A tryptophan sits in a loop of our target, a DUF4279 domain-containing protein from Alphaproteobacteria, beside strands bearing aromatic and charged side chains. The binder was a nanobody, numbered sequentially rather than by an antibody scheme. Every structure and every shift in binding was computed, and none was checked by experiment.

The target: MVALRIFGDPLDPDEITQRLGIEPTGWARKGDTRRTASGRDVVAWSGSWRLDAGIPGDLNTQIGALLTRLPSDPSLWRELSHRYQCDVFCGLFLREGNEGTELQPQILSMLGERGLPLGLDIYGLAD

The starting nanobody: QVQLQESGGGTVQPGGSLKLSCSAAPEGGLRIAEMGWFRQAPGQEREFVAGIGWHGSYTYYADSVKGRFTISRDNAMNAVYLQMNSVKAEDTAVYYCAAKVPLDKDDPYDLEQYWGQGTQVTVSS

Modelled complex:
């Protein structure tokens, strides 16, 4: 699971959409409340904007597809990162006790050109 | 199911400091995406105070507490802390710990939010 995430207190999702030229997969304004199927309220702690890679594949495929759809202008990304918290988030669910992957130089360059940190959230084998 | 236990509440003078703690049980195997603090003053809606990502380094604060409160965590203990400095009368409230936990191990964006029982902070001269 790979996504671009942008958080701010406050953050206007419509502004982010306009600046990036692409609709998000998900968004919230600070204080937005939804009720889960279990009946619990979930309150948005900040404004947020999220774009999923939206395709299957390894990390290189997903990150490449995601970033290709986004502006490459370094000054845009510097301004966004100054005002907001921005990252590329990768959720990894291990299926074996010993797994690995390789990030290609082109993928690392695309992240670096935009000043975007890569966040890895690695879930081990659950009992 | 996540159970949250707050501690550290009490009475403090204006301008003083107080540190709140919250631990999540069971320890170790708990999959937490974020933890944070909310507060509720008498007659008011519960409001966000501070949040911290469990694996990232990001923190975020309500404007009313920026520069005065600091959130931190101890992942080994499944614990989060709120350091309250330069407290004001307006900070008087019941403070609730909150945790965001994935509903489904295969979808980290489908989060449940769990609440503690609350701890009273009273700012009085």
């Amino acid at each position: 699971m790979v996504a671009l995430r942008i958080f701010g207190d406050p953050l206007d999702p419509d502004e982010i959409t306009q600046r990036l030229g692409i609709e998000p997969t998900g968004w919230a304004r600070k204080g937005d409340t939804r009720r889960t199927a279990s009946g619990r309220d979930v309150v948005a702690w900040s404004g947020s904007w999220r774009l999923d890679a939206g395709i299957p594949g390894d990390l290189n495929t997903q990150i490449g597809a995601l970033l290709t759809r986004l502006p490459s202008d370094p000054s845009l990304w510097r301004e966004l990162s100054h005002r907001y918290q921005c990252d590329v988030f990768c959720g990894l669910f291990l299926r074996e006790g010993n797994e690995g992957t390789e990030l290609q130089p082109q993928i690392l360059s695309m992240l670096g050109e935009r000043g975007l940190p890569l966040g890895l959230d690695i879930y081990g084998l659950a009992d | 199911q996540v159970q949250l236990q707050e501690s550290g509440g009490g009475t403090v003078q204006p301008g003083g400091s107080l540190k709140l703690s919250c631990s999540a049980a069971p320890e170790g195997g708990l999959r937490i995406a974020e933890m944070g603090w909310f507060r509720q003053a008498p007659g008011q809606e519960r409001e966000f105070v501070a949040g911290i990502g469990w694996h990232g380094s990001y923190t975020y604060y309500a404007d009313s507490v920026k520069g005065r409160f600091t959130i931190s965590r101890d992942n080994a203990m499944n614990a989060v802390y709120l350091q309250m400095n330069s407290v004001k009368a307006e900070d008087t409230a019941v403070y609730y710990c909150a945790a965001k936990v994935p509903l489904d191990k295969d979808d980290p964006y489908d989060l449940e939010q769990y609440w503690g029982q609350g701890t009273q902070v009273t700012v009085s001269s």

In the starting model, binder residues E34, F38, F48, Y60, A98, K100 and Q113 gathered around that tryptophan, W45. Each design was made from the best one so far, the working design, and compared with it.

## Design 1: position 34

We began in CDR1 with E34->V, which was predicted to be deleterious. The glutamate had rested against target W45, and with valine the complex could not be modelled reliably. A short, branched side chain may fit this space poorly, even beside a hydrophobic ring. The starting sequence stayed.

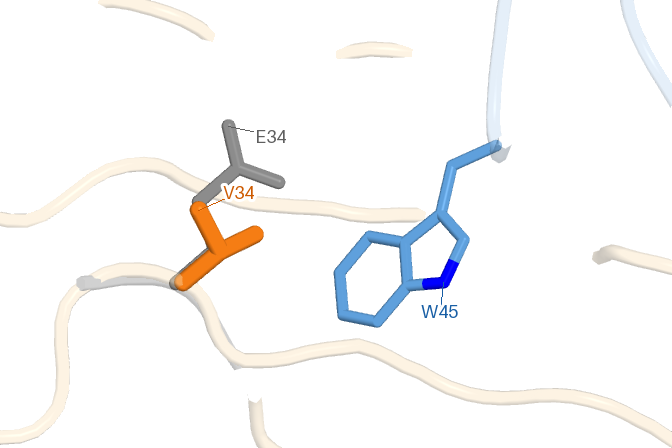
E34->V is laid onto the earlier pose beside target W45, with the old side chain gray, the new one orange and target residues blue. Each close-up shows one of several predicted models, with close polar atoms joined by dashes; the text follows the consensus of the predictions, so the two can differ.

## Design 2: position 112

E112->S, in CDR3, was predicted to be harmful. The glutamate had formed a salt bridge with target R40 and hydrogen bonds with T36 and S38. Serine has neither its charge nor its reach, which may be why the binder's placement became uncertain. E112 was kept.

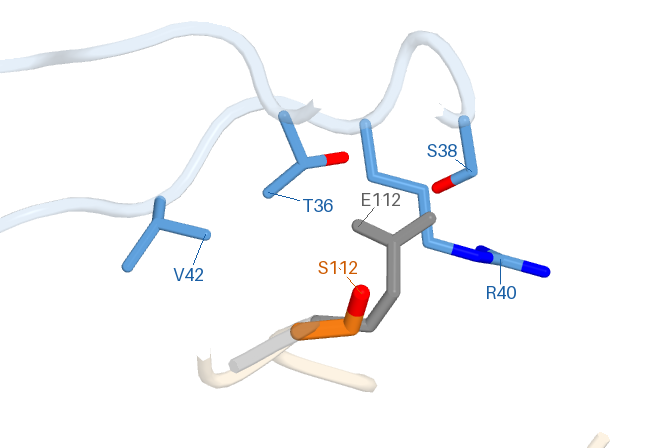
E112->S is shown with target T36, S38, R40 and V42.

## Design 3: position 31

The prediction for R31->I, in CDR1, was neutral. Arginine had leaned on target Y123, whereas isoleucine found no consistent partner. That contact apparently mattered little at this stage, but nothing was gained, so arginine remained.

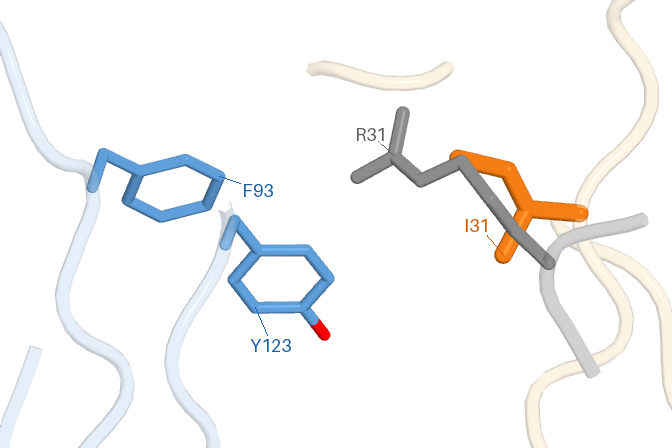
R31->I is shown near target F93 and Y123.

## Design 4: positions 108 and 114

Together, the CDR3 substitutions P108->L + Y114->D were predicted to be harmless, though no improvement. Leucine kept proline's contacts with target M1 and F93 and added F89 and Y123. Aspartate replaced tyrosine's packing against target R40 with a salt bridge.

Why no benefit? Among other shifts, hydrogen bonds from binder T59 to target Q85 and from binder E112 to target T36 disappeared, perhaps offsetting the gains. Neither substitution was retained.

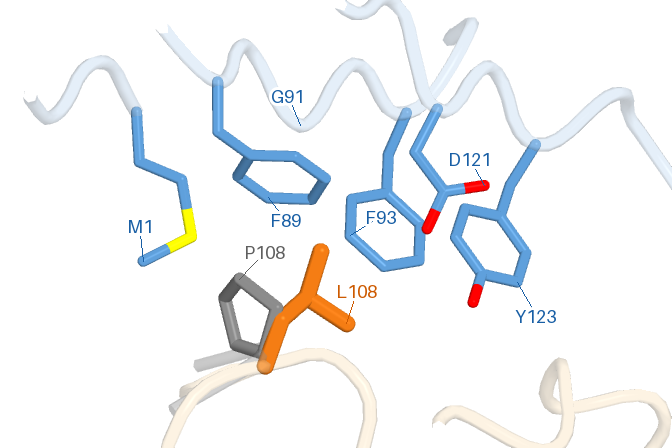
P108->L is shown among target M1, F89, F93, D121 and Y123.

## Design 5: position 55

In CDR2, H55->F was predicted to be beneficial. Histidine had lain against target D121, while phenylalanine met F89. A nonpolar ring plausibly suits that aromatic neighbor, since the two can shield each other from water. Binder K100 also gained a hydrogen bond to the backbone of target V43. This became the working design.

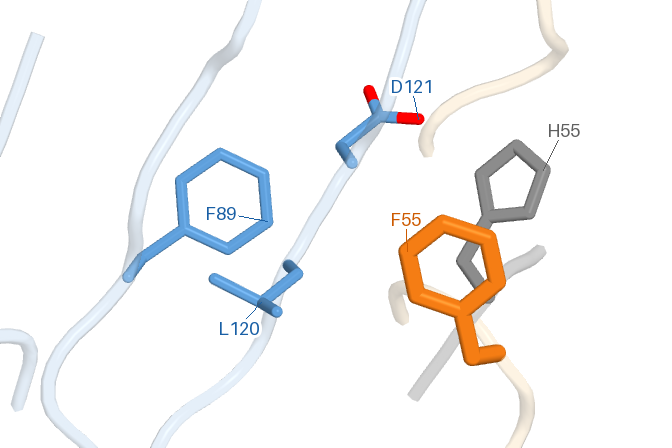
H55->F is shown with target F89, L120 and D121.

## Design 6: position 53

G53->Q, also in CDR2, was predicted to be helpful. Glycine had made no lasting contact, but glutamine reached the ring of target F7. Hydrogen bonds appeared from the backbone of binder F55 to target R5, from binder S57 to target Q85, and from binder R31 to target Y123, although binder K105 left target F93.

The added side chain may have filled a gap and settled the loop against the strands. Q53 joined F55 in the working design.

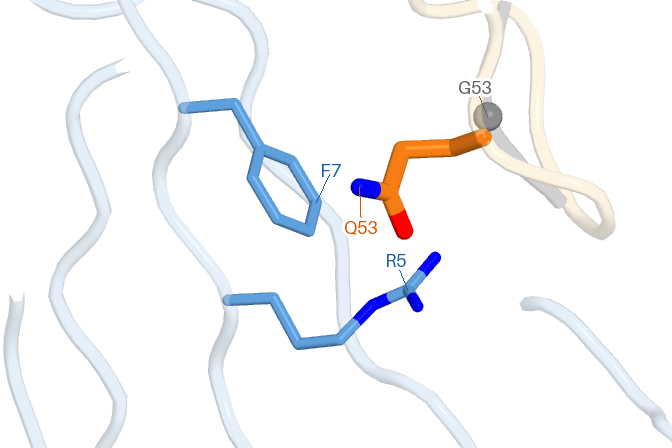
G53->Q is shown beside target R5 and F7.

## Design 7: position 58

Further along CDR2, Y58->A was predicted to be deleterious. Tyrosine had touched target F7, G8, S46 and Q85 and hydrogen-bonded to the backbone of D9. Alanine retained F7 and Q85, making a backbone hydrogen bond to the latter, but lost the rest. The recent hydrogen bonds of binder R31 and S57 went too.

New contacts from binder T59 and Y60 apparently could not replace a large ring with a polar tip. Y58 stayed.

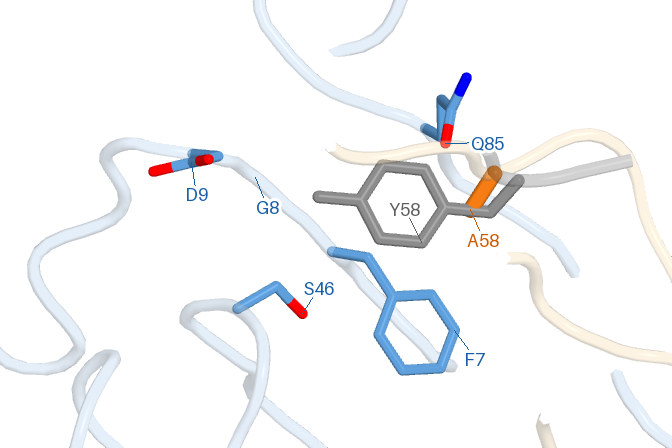
Y58->A is shown with target F7, G8, D9, S46 and Q85.

## Design 8: positions 34 and 109

E34->R + Y109->V, in CDR1 and CDR3, was predicted to be strongly harmful. Yet arginine still touched target W45, and valine, like tyrosine, still touched M1 and R50.

The visible losses lay in CDR2, where binder Q53 left target F7 and binder F55 parted from target R5 and F89. Binder K66 gained a salt bridge with target D9, but binder D63 also approached that like charge. The binder may have shifted as a whole. We could not assign the effect to either substitution, and both were dropped.

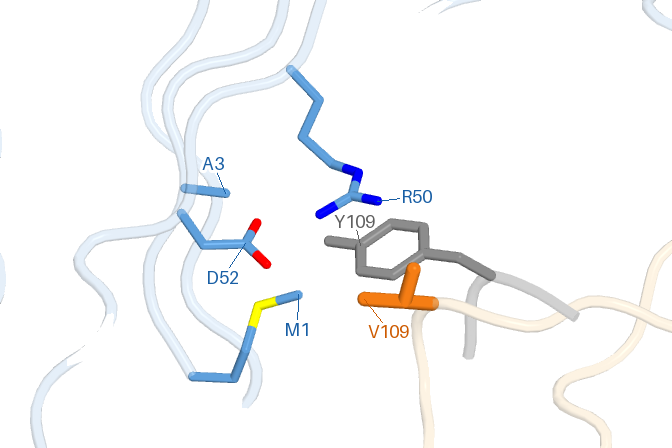
Y109->V is shown with target M1, A3, R50 and D52.

## Design 9: positions 100 and 111

For K100->W + L111->V, both in CDR3, the predicted effect was beneficial. Lysine had contacted target V42 and W45 and hydrogen-bonded to the V43 backbone, whereas tryptophan only grazed V42 and W45. At 111, leucine's backbone hydrogen bond to target R34 gave way to valine's hydrophobic contact with V42.

Elsewhere, binder Y58 gained a hydrogen bond to target S46, and binder P108 and Y109 reached target R50 and G26, respectively. Binder E34 and A98 left target W45, and P108 left target M1. This suggested a better overall seating of the loop, although neither substitution could be credited alone. Both entered the working design.

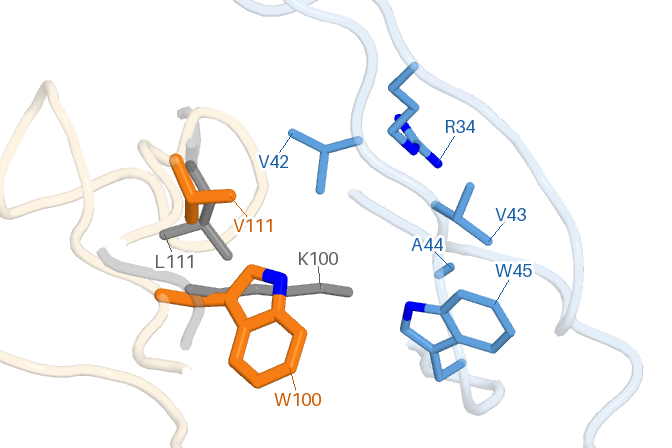
K100->W + L111->V is shown with target R34, V42, V43, A44 and W45.

## Design 10: position 106

The CDR3 charge reversal D106->R was predicted to be harmful. Both side chains merely brushed target M1, so direct contact did not explain it. However, binder L103, P108 and Y109 lost their respective contacts with target S38, R50 and G26. Aspartate may help shape the loop, and it was kept.

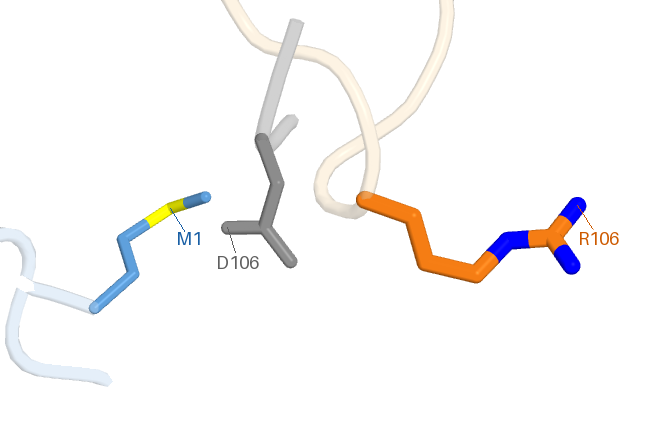
D106->R is shown near target M1.

## Design 11: position 51

G51->P, at the base of CDR2, was predicted to be severely deleterious. Glycine had no regular target contact, yet proline left the binder without a dependable placement. Proline restricts the backbone and removes an amide hydrogen, so it may have disturbed the nanobody's own structure. G51 remained.

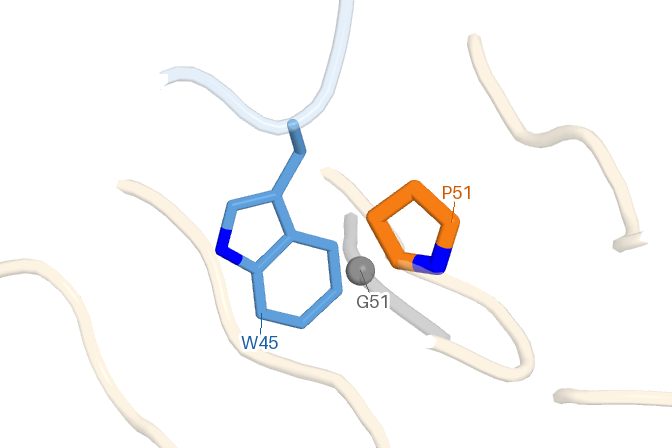
G51->P is shown near target W45.

## Design 12: position 56

Within CDR2, G56->R was predicted to be very harmful. Glycine had lightly touched target R5 and D87, and arginine yielded no trustworthy complex. It could in principle pair with D87, but it also brings bulk and a positive charge close to R5, and the turn may need glycine's flexibility. The working design was unchanged.

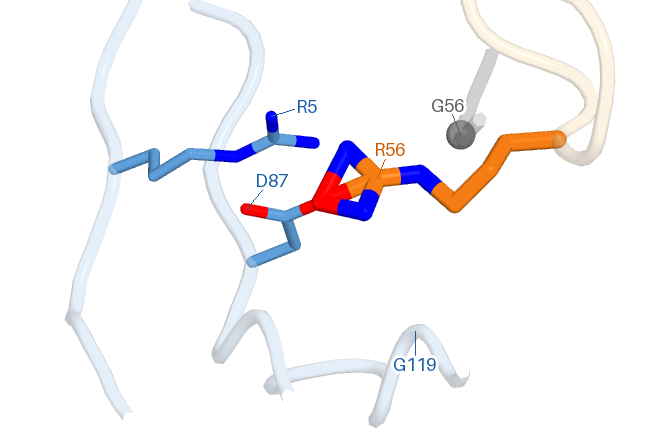
G56->R is shown with target R5, D87 and G119.

## Design 13: position 58

Y58->H was predicted to be strongly deleterious. By now, tyrosine lay against target F7, G8, S46 and Q85, with hydrogen bonds to S46 and the backbones of G8 and D9. With histidine, the binding arrangement became uncertain. Its ring is aromatic but shorter, and probably could not span those partners. Tyrosine was retained.

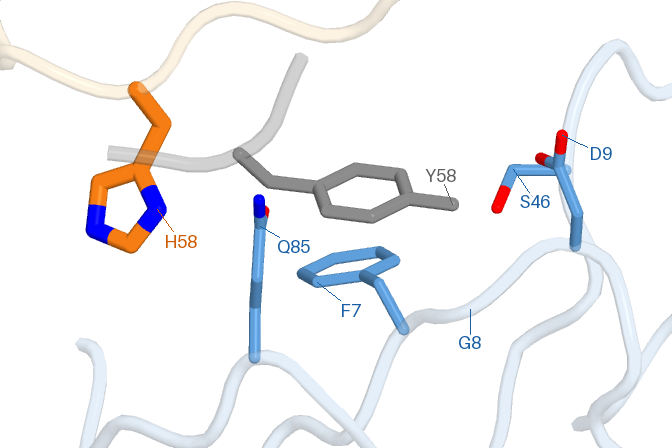
Y58->H is shown among target F7, G8, D9, S46 and Q85.

## Design 14: position 58

Y58->Q was predicted to be highly harmful, again leaving no reliable model of the complex. Glutamine can form hydrogen bonds but lacks tyrosine's broad, rigid face. Taken with alanine and histidine, this suggested that the site favors ring, length and hydroxyl together. Y58 stayed in place.

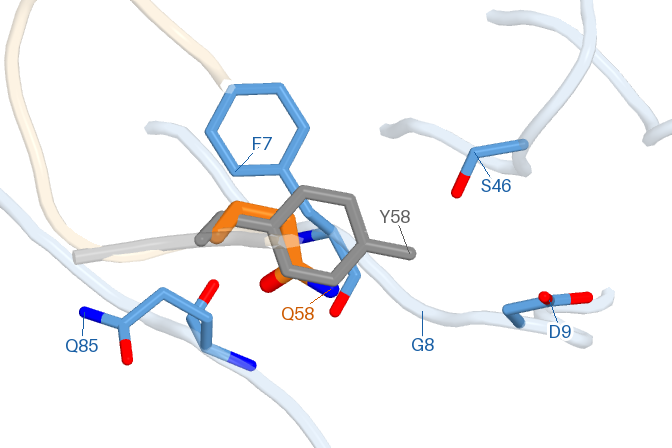
Y58->Q is laid onto the earlier pose with target F7, G8, D9, S46 and Q85.

## Design 15: position 33

Back in CDR1, A33->V was predicted to be deleterious. Neither residue engaged the target consistently. Still, binder R31 lost a salt bridge with target D121, and binder P108 and Y109 lost target R50 and G26. The extra bulk may have nudged neighboring loops, and alanine was kept.

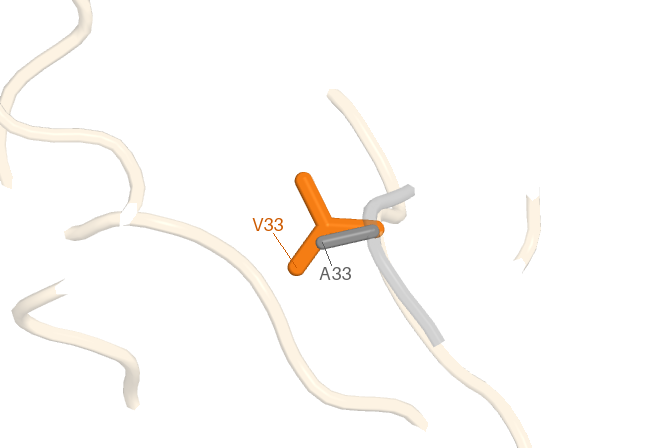
A33->V is shown with no target residue close enough to draw.

## Design 16: position 32

The neighboring substitution I32->W was predicted to be severely harmful. Isoleucine had no stable target contact, while tryptophan reached M1, F89, G91, F93 and Y123 and hydrogen-bonded to D121.

Despite these and other gains, binder R31 lost its salt bridge with target D121, binder Y58 its hydrogen bond to target S46, and binder L103 its contact with target S38. Accommodating the large ring may have strained the rest of the interface. I32 remained.

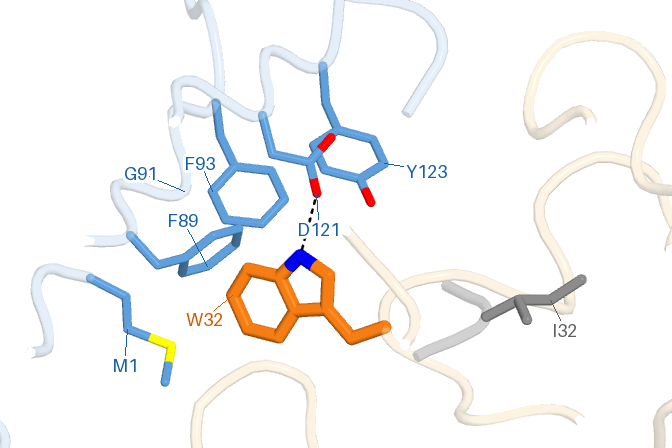
I32->W is shown among target M1, F89, G91, F93, D121 and Y123.

## The final design and its target

Design 9 was the best overall. It carried G53->Q + H55->F + K100->W + L111->V and was predicted to be far better than the start, with a confidently modelled interface.

Its sequence: QVQLQESGGGTVQPGGSLKLSCSAAPEGGLRIAEMGWFRQAPGQEREFVAGIQWFGSYTYYADSVKGRFTISRDNAMNAVYLQMNSVKAEDTAVYYCAAWVPLDKDDPYDVEQYWGQGTQVTVSS

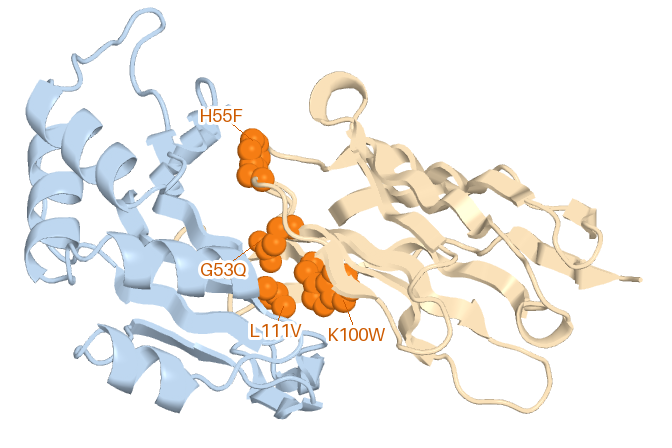
The final complex is shown with the target pale blue, the binder pale orange and the side chains that differ from the start as orange spheres.

So what did this target want? In CDR2, the predictions favored tyrosine at 58, spanning target F7 to S46, a nonpolar ring at 55 against target F89, and glutamine at 53, lying on target F7 and hydrogen-bonding to R5. In CDR3, they favored a long acidic side chain at 112 for target R40 and S38, with W100 and V111 supported only as a pair.

The final model also placed the binder's aromatic F38, F48 and Y60 around target W45, binder Y109 against target G26 to A28 and R50, and binder R31 in a salt bridge with target D121, though these contributions were not tested individually in that design.

The predictions argued against shortening binder positions 58 or 112, against proline at 51, arginine at 56 or 106, valine at 34, and extra bulk at 32 or 33. They favored keeping the residues that seem to shape the loops, and accepting new contacts only where the interface as a whole could accommodate them.